The target is a MerR family transcriptional regulator from Lactobacillaceae.

Target sequence: MLKISEMAKLADTTRRTLIFYDEKDVFKPARKTSTGYRYYTYDQLYDLMFIRGLRSLDIPLDKITVSYTHL

Starting nanobody, numbered sequentially along the chain: QVQLVESGGGLVQAGGSLRLSCAASGFTSSNYVMGWYRQAPGKEREFVAAIRMIRGTTYYADSVKGRFTISRDNAKNTVYLQMNSLKPEDTAVYYCAVVPLPYYTPSSGKHYWGQGTQVTVSS

Predicted starting complex, target first:
């Protein structure tokens, strides 16, 4: 899994942005520890890139739900 | 050359259903998102729904969640939007889009757009 700083670097964004996305339920970490540390999967990088693309089009992000497939 | 062909728009009474289709061709990325956006006259374009074509991860605007269902057929590079319980507020031009998602590039998240299909929901 990726720490929030590693995910932010890979996606060319900031920790503040990822925290904001989590708080707005736009893009949530795969895991959050009891002490508040956020962890992401590499596959989530693709979801984040799509969501950031929506921002570049000035599309409001605060009302988007992501649904994951489980096995 | 990226090409998108939309179909399935039309006129329907409130409470009715429509199914939109969009077939994509002409791009080389294997990891991409397809989806639907809409724009009503005098309003900003808004996101409706999208799906990661290989993974199957779905995204919905809260305004349509539970009423609209997005699905895909990877063999045809085609996405479908089943729209149920339609409201007059759903009236708009619906645009299909494809977003190639390479593993890591500065150009990730660029949208390629279809021509749009009109959906009109009468009361």
């Amino acid at each position: 899994m990726l720490k929030i700083s590693e995910m932010a670097k890979l996606a060319d964004t900031t920790r503040r942005t990822l925290i904001f996305y989590d708080e707005k339920d736009v893009f949530k970490p795969a895991r959050k520890t009891s002490t508040g540390y956020r962890y992401y999967t590499y596959d989530q990088l693709y979801d984040l890139m799509f969501i950031r693309g929506l921002r570049s089009l000035d599309i409001p992000l605060d009302k988007i739900t992501v649904s994951y497939t489980h096995l | 050359q990226v090409q998108l062909v939309e179909s399935g728009g039309g006129l329907v009474q409130a409470g009715g259903s429509l199914r939109l289709s969009c077939a994509a061709s002409g791009f080389t990325s294997s990891n991409y998102v397809m989806g639907w956006y809409r724009q009503a006259p005098g309003k900003e374009r808004e996101f409706v729904a999208a799906i990661r074509m290989i993974r199957g991860t779905t995204y919905y605007a809260d305004s349509v969640k539970g009423r609209f269902t997005i699905s895909r057929d990877n063999a045809k590079n085609t996405v479908y939007l089943q729209m149920n319980s339609l409201k007059p507020e759903d009236t708009a031009v619906y645009y299909c889009a494809v977003v190639p998602l390479p593993y890591y590039t500065p150009s990730s998240g660029k949208h390629y757009w279809g021509q749009g299909t009109q959906v009109t929901v009468s009361s």

All structures and outcomes below are computed predictions, and none has been checked by experiment.

## Trial 1

The Val33Pro/Tyr59Gln/Tyr103Trp variant is predicted to associate less readily than its parent, the best design so far. In the parent, Val33 (CDR1) and Tyr59 (CDR2) lie against target Phe50, and Tyr103 (CDR3) against target Tyr46. Tyr59 also hydrogen-bonds to target Asp47. The variant has no reliable pose, so its new contacts are unknown.

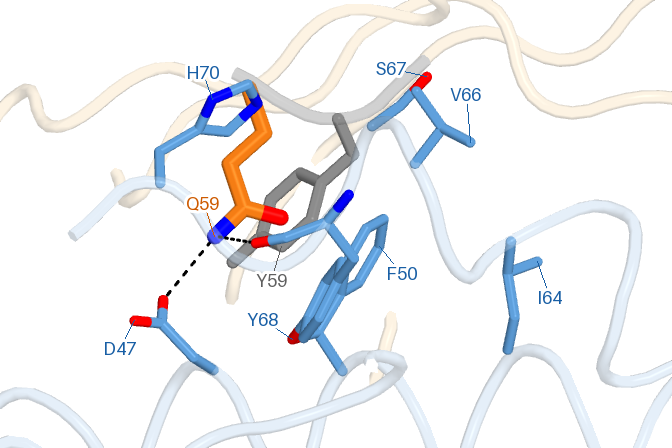
Tyr59Gln near target Asp47, Phe50 and Val66, with the old side chain gray, the new one orange and target residues blue. The close-ups each come from a single predicted structure, whose polar contacts are dashed; only those that persist from model to model count as bonds in the text.

## Trial 2

With Ala50Leu/Gly56Ser/Pro102Phe, the modelled complex is looser than the parent's. Binder Ala50 sits against target Phe50, while Gly56 and Pro102 only graze the target. Each replacement adds bulk, so crowding is possible, but no dependable pose confirms it.

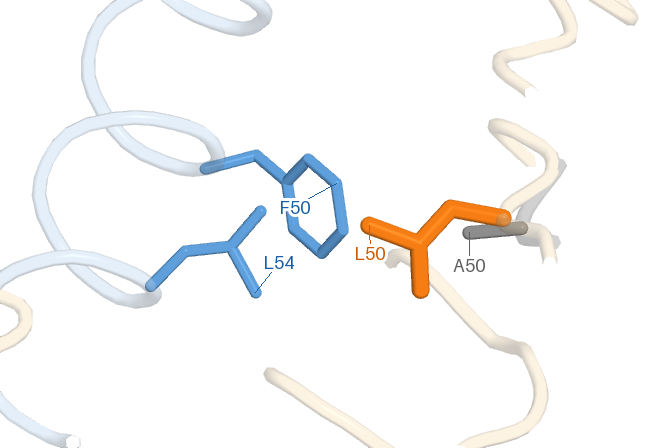
Ala50Leu, overlaid on the parent's pose, beside target Phe50 and Leu54.

## Trial 3

After Val33Ala/Tyr103Arg, the binder likely holds more loosely. A contact with target Phe50 is shortened, and a ring against target Tyr46 becomes a flexible cation. The placement is uncertain, and neither change can be blamed alone.

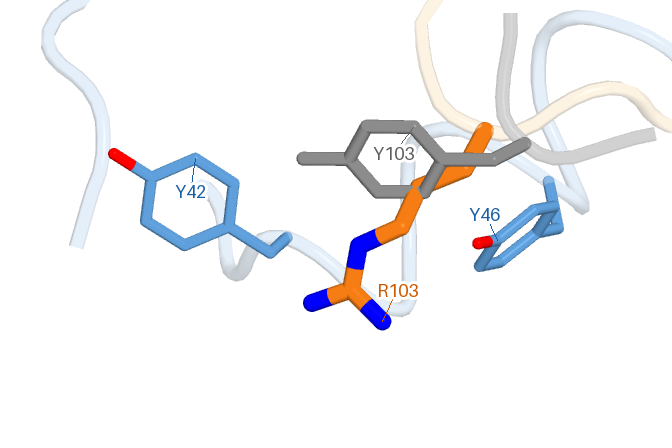
Tyr103Arg beside target Tyr42 and Tyr46.

## Trial 4

Val33Leu/Tyr103Lys compromises predicted affinity. The same positions now offer a larger aliphatic group to target Phe50 and an amine to target Tyr46. Again, no trustworthy pose explains the loss.

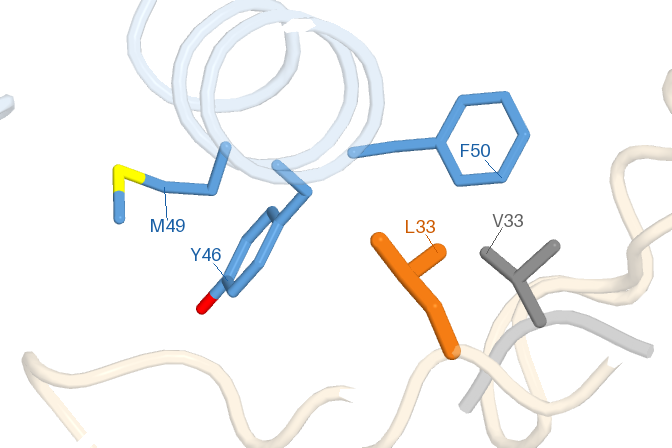
Val33Leu near target Tyr46, Met49 and Phe50.

## Trial 5

Upon Thr58Ser/Leu101Tyr, the complex is expected to form less readily. Binder Thr58 hydrogen-bonds to target Ser67 backbone to backbone, which serine could also do. Leu101 packs against target Tyr46 and Phe50, where tyrosine may fit poorly, though the new pose is unresolved.

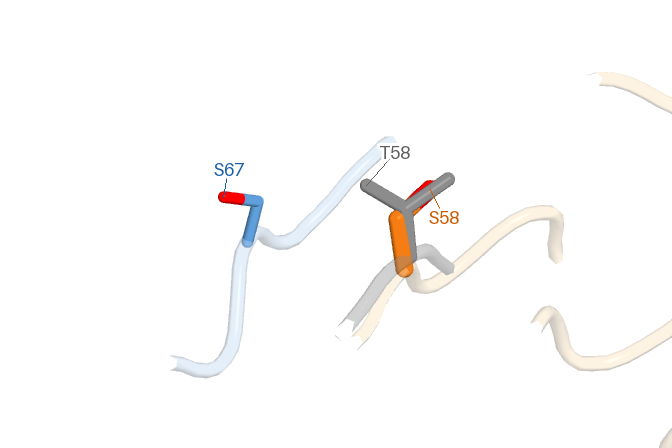
Thr58Ser beside target Ser67.

## Trial 6

The Arg52His/Tyr59Leu/Leu101Ile variant associates less readily in the prediction and cannot be placed reliably. It gives up binder Arg52, which forms salt bridges with target Asp43 and Asp47, and the Tyr59 ring against target Phe50 and Val66. It also shifts the branching of residue 101.

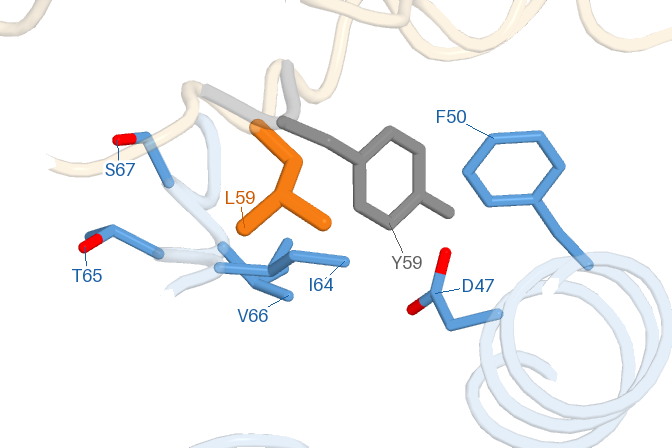
Tyr59Leu, overlaid on the parent's pose, near target Asp47, Phe50 and Val66.

## Trial 7

With Val33Tyr/Thr57Leu/Tyr59Gln, the computed complex is looser and its geometry uncertain. Larger side chains replace Val33, against target Phe50, and Thr57, against target Tyr68. The ring at 59 is gone again, a possible common thread with trials 1 and 6.

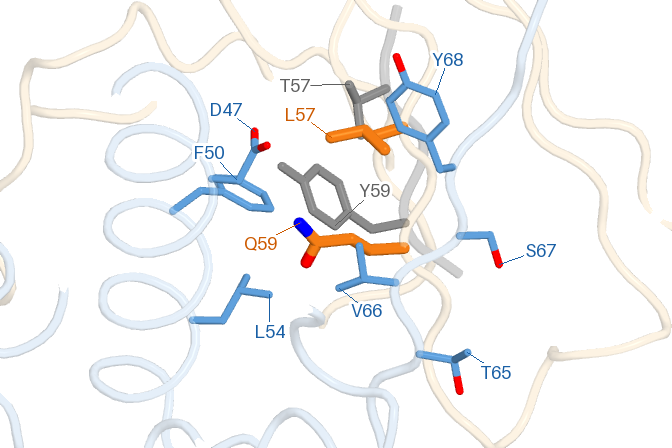
Tyr59Gln and Thr57Leu near target Asp47, Phe50 and Tyr68.

## Trial 8

After Pro100Ser/Pro102Leu, binding is likely weaker, with no settled pose. Neither CDR3 proline touches the target much, so lost contacts explain little. Proline restricts the backbone, and the pair may help shape the loop.

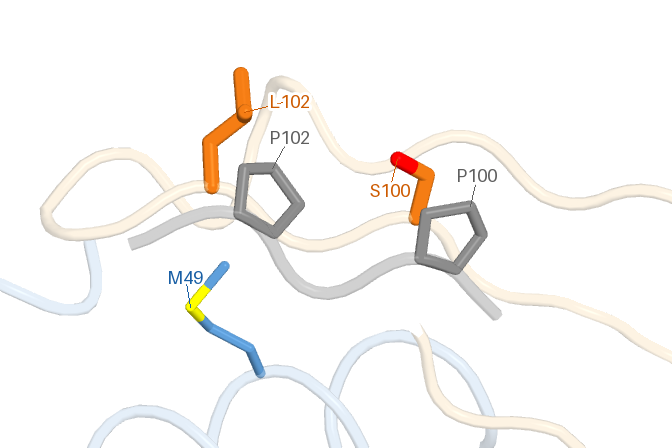
Pro102Leu and Pro100Ser with target Met49.

## Trial 9

Arg52Gly/Tyr103Phe lowers predicted affinity. Residue 103 keeps the kind of ring that met target Tyr46, while glycine removes the Arg52 salt bridges and makes CDR2 more flexible. Without a credible pose, the cause remains open.

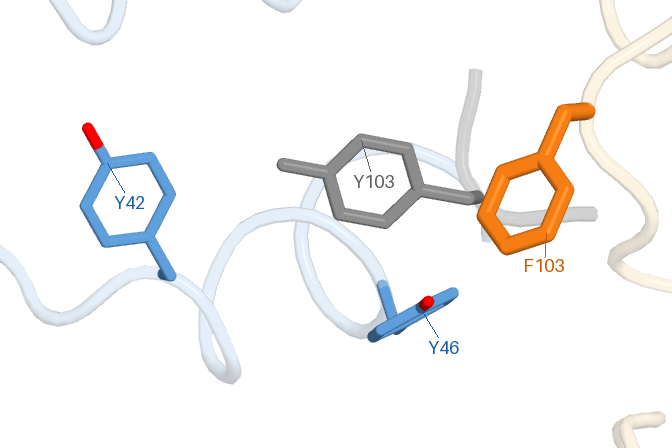
Tyr103Phe, overlaid on the parent's pose, beside target Tyr42 and Tyr46.

## Trial 10

Upon Thr58Met/Val99Tyr/Tyr103Arg, the complex is predicted to form more readily. Met58 keeps the backbone bond to target Ser67 and now packs against it too. Tyr99 takes over the contact with target Phe50, Arg103 only brushes target Tyr46, and binder Pro106 reaches target Ala11. Added packing may explain the gain, though no substitution is isolated. This variant becomes the parent.

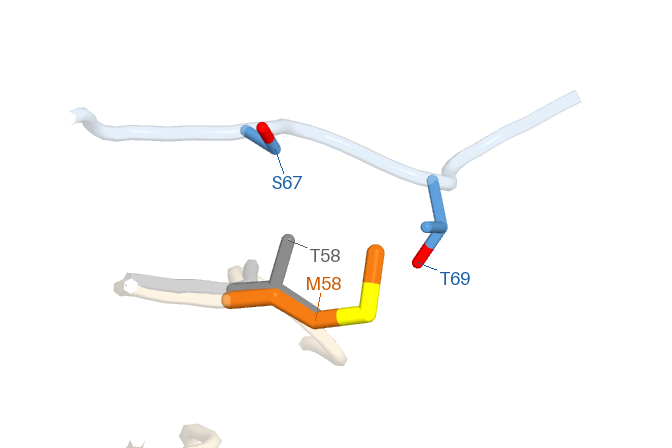
Thr58Met beside target Ser67 and Thr69.

## Trial 11

The Tyr59Thr variant is predicted to associate far less readily, and has no reliable pose. Tyr59 hydrogen-bonds to target Asp47 and packs against target Phe50 and Val66. Threonine keeps a hydroxyl but is probably too short to cover this patch. As a lone substitution, it marks position 59 as important.

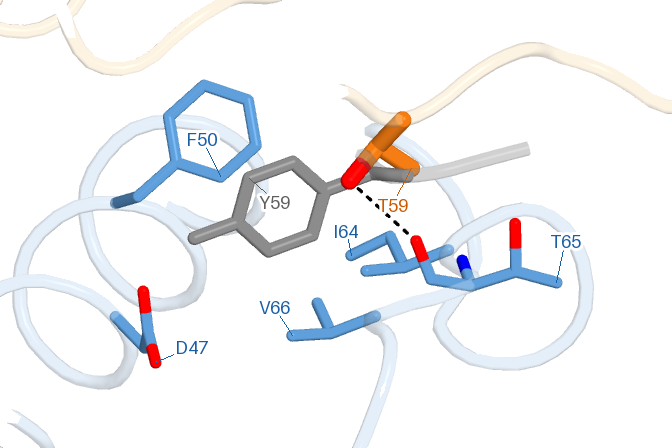
Tyr59Thr near target Asp47, Phe50 and Val66.

## Trial 12

With Thr57Ile/Tyr99Leu/Leu101Ala, the modelled complex is looser. Binder Thr57, only lightly engaged, loses its hydroxyl, and the side chains against target Phe50 (99) and Tyr46 (101) shrink. Thinner packing is plausible, but the pose is too uncertain to tell.

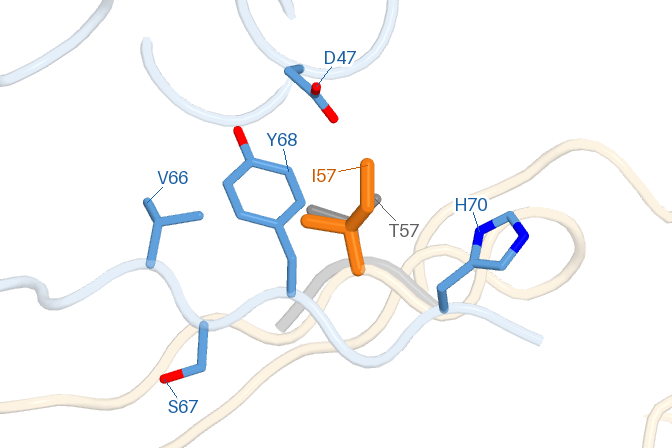
Thr57Ile near target Asp47, Ser67 and Tyr68.

## Trial 13

After Thr57Ser/Tyr59Asn/Leu101Ala, the binder likely holds much more loosely, and its placement is unresolved. All three side chains shrink. A small polar residue at 59 echoes trial 11, suggesting that target Phe50 and Val66 are left uncovered, though the other changes may contribute.

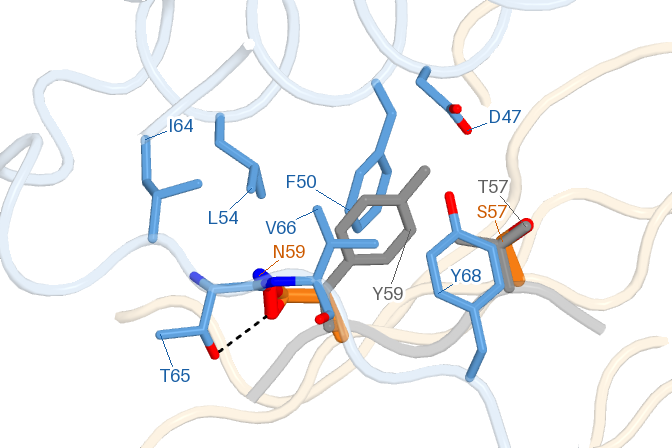
Tyr59Asn and Thr57Ser near target Asp47, Phe50 and Tyr68.

## Trial 14

Asn31Glu/Val33Ala/Tyr59Phe boosts predicted affinity. Phe59 gives up the hydrogen bond but packs against target Asp47 and Ile51 as well as Phe50 and Val66, suggesting that the ring matters more than the hydroxyl. Glu31 and Ala33 keep their contacts with target Tyr46 and Phe50, respectively. Binder Leu101 gains target Met49, and Arg55 a backbone hydrogen bond with target His70. All three substitutions carry forward.

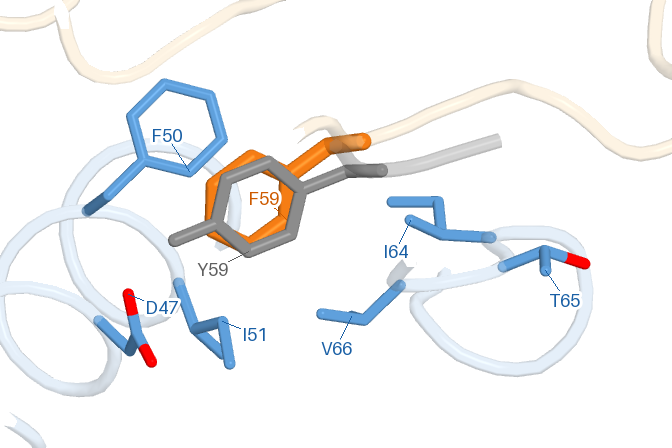
Tyr59Phe near target Asp47, Phe50, Ile51 and Val66.

## Trial 15

Upon Arg55Lys/Gly56Thr/Phe59Tyr, the complex is expected to form less readily. Tyr59 recovers its bond to target Asp47 but loses packing there and on Ile51. Lys55 keeps the salt bridge to target Asp43 while losing His70, and Thr56 merely skims the target. Binder Met58 also stops packing on target Ser67. The restored hydrogen bond apparently cannot offset these losses.

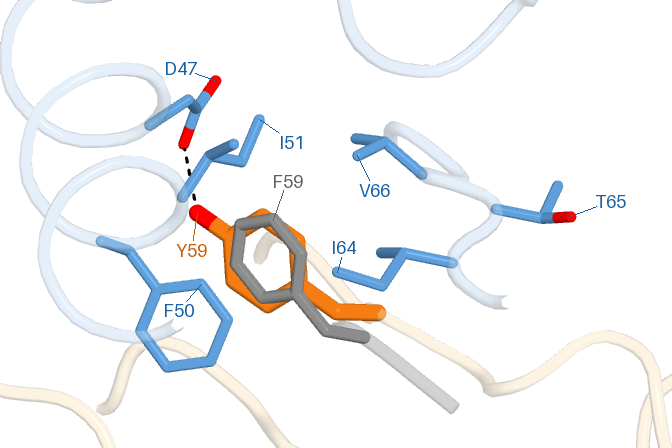
Phe59Tyr near target Asp47, Phe50 and Ile51.

## Trial 16

The Arg52Val variant is predicted to associate far more readily, and becomes the parent. Arg52 formed salt bridges with target Asp43 and Asp47 and packed on Tyr46, whereas valine makes only glancing contact.

Binder Arg55 rearranges, giving up its salt bridge to target Asp43 and its bond to His70. It now hydrogen-bonds to the Asp43 backbone and packs on target Gln44 and Tyr46. Binder Phe47 loses target Phe50. The contacts alone do not explain so large a gain, but valine may relieve crowding between the arginines. Histidine and glycine here appeared only alongside other changes.

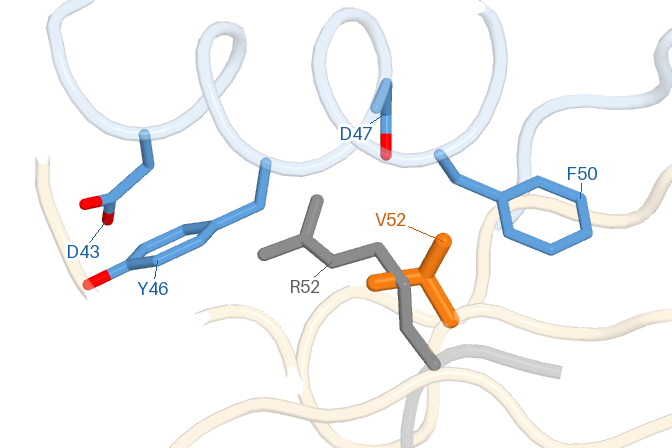
Arg52Val near target Asp43, Tyr46, Asp47 and Phe50.

## Trial 17

With Thr105Asn/His111Phe, the computed complex is tighter. Phe111 keeps the histidine's contacts with target Gly53 and Leu57 and adds Phe50, although binder Tyr37 loses target Leu57. Residue 105 has no lasting contact before or after. A nonpolar ring plausibly suits this hydrophobic helix face, but the changes are not separated, and both carry forward.

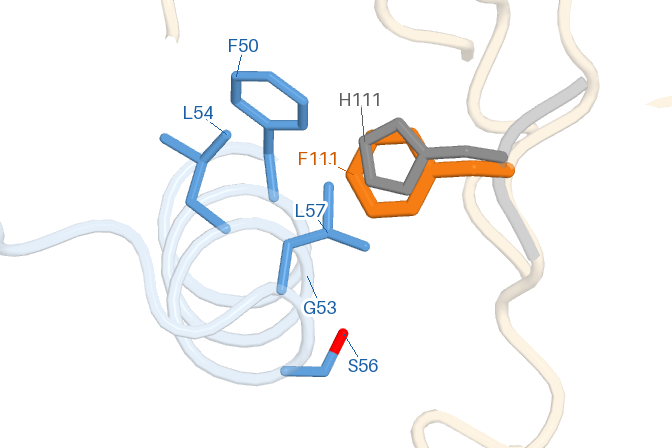
His111Phe near target Phe50, Gly53 and Leu57.

## Trial 18

After Arg103Asn/Ser107Asn/Phe111Gly, binding is likely far weaker. In this parent, Arg103 packs on target Tyr42 and Tyr46, hydrogen-bonds to Tyr46 and forms a salt bridge with Asp43. Those contacts vanish, as do the Phe111 contacts and the faint touch of Ser107 on target Arg52. Binder Tyr37 also loses target Leu54, and Pro106 loses target Met49. CDR3 appears to have lost its main anchors.

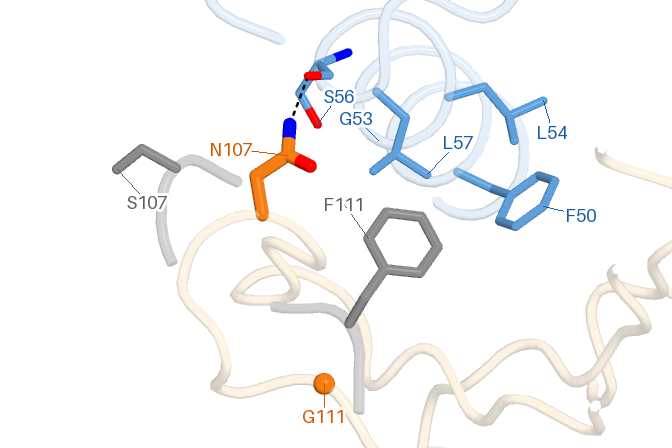
Phe111Gly and Ser107Asn with target Phe50, Gly53 and Leu57.

## Trial 19

Met58Leu/Tyr99Leu/Ser107Pro leaves predicted affinity about the same. Leu58 keeps the target Ser67 contacts and adds Thr69. Leu99 keeps target Phe50 but loses Gly53, and Pro107 makes no lasting contact. Binder Glu31 gains a hydrogen bond to target Tyr46 and Val52 packs on target Tyr46 and Phe50, while Arg55 loses its bond to the target Asp43 backbone. These shifts may cancel, and the parent stays.

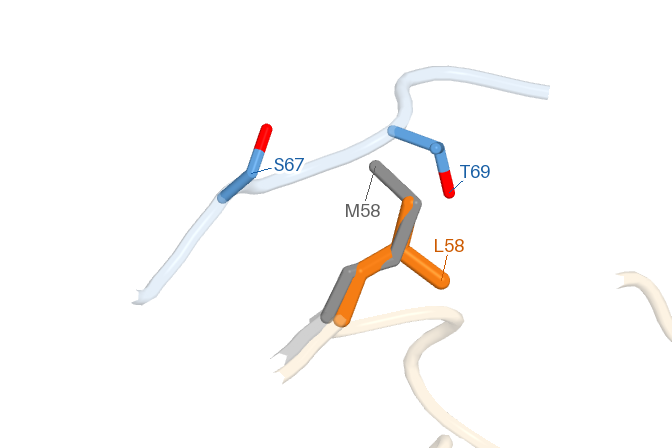
Met58Leu beside target Ser67 and Thr69.

## The final design

The best design comes from trial 17 and carries Asn31Glu/Val33Ala/Arg52Val/Thr58Met/Tyr59Phe/Val99Tyr/Tyr103Arg/Thr105Asn/His111Phe. It is predicted to bind far better than the start, with a confidently modelled interface.

Final sequence: QVQLVESGGGLVQAGGSLRLSCAASGFTSSEYAMGWYRQAPGKEREFVAAIVMIRGTMFYADSVKGRFTISRDNAKNTVYLQMNSLKPEDTAVYYCAVYPLPRYNPSSGKFYWGQGTQVTVSS

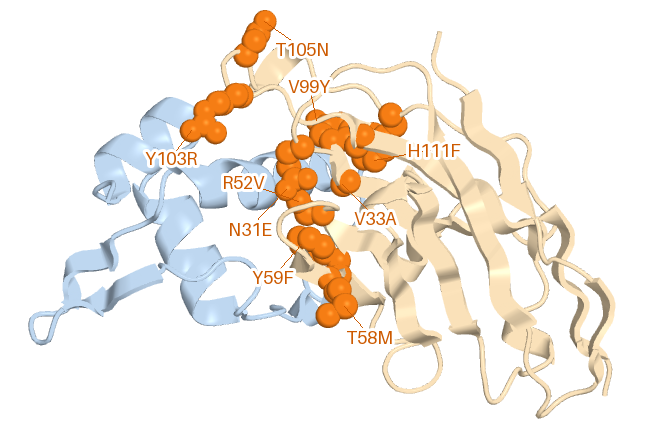
The final complex, with the target pale blue, the binder pale orange and side chains that differ from the start as orange spheres.

## What the target wants

The predictions favor nonpolar cover for the target helix bearing Tyr46, Met49, Phe50, Leu54 and Leu57. Binder position 59 wants an aromatic ring, with phenylalanine in the best design, and 111 suits one too. Ala33, Ala50, Tyr99 and Leu101 also surround target Phe50, while framework Tyr37, Phe47 and Trp113 extend the hydrophobic surface.

Binder residues 58, 60 and 62 pair through their backbones with target Ser67, Thr65 and Lys63, and methionine or leucine appears acceptable at 58. Arginines at 55 and 103 serve target Asp47 and Asp43, whereas 52 does much better with compact valine despite the lost salt bridges.

The predictions argue against small polar residues at 59, keeping arginine at 52, and stripping the large side chains from 103 and 111 together. More tentatively, they favor leaving the prolines at 100 and 102 in place.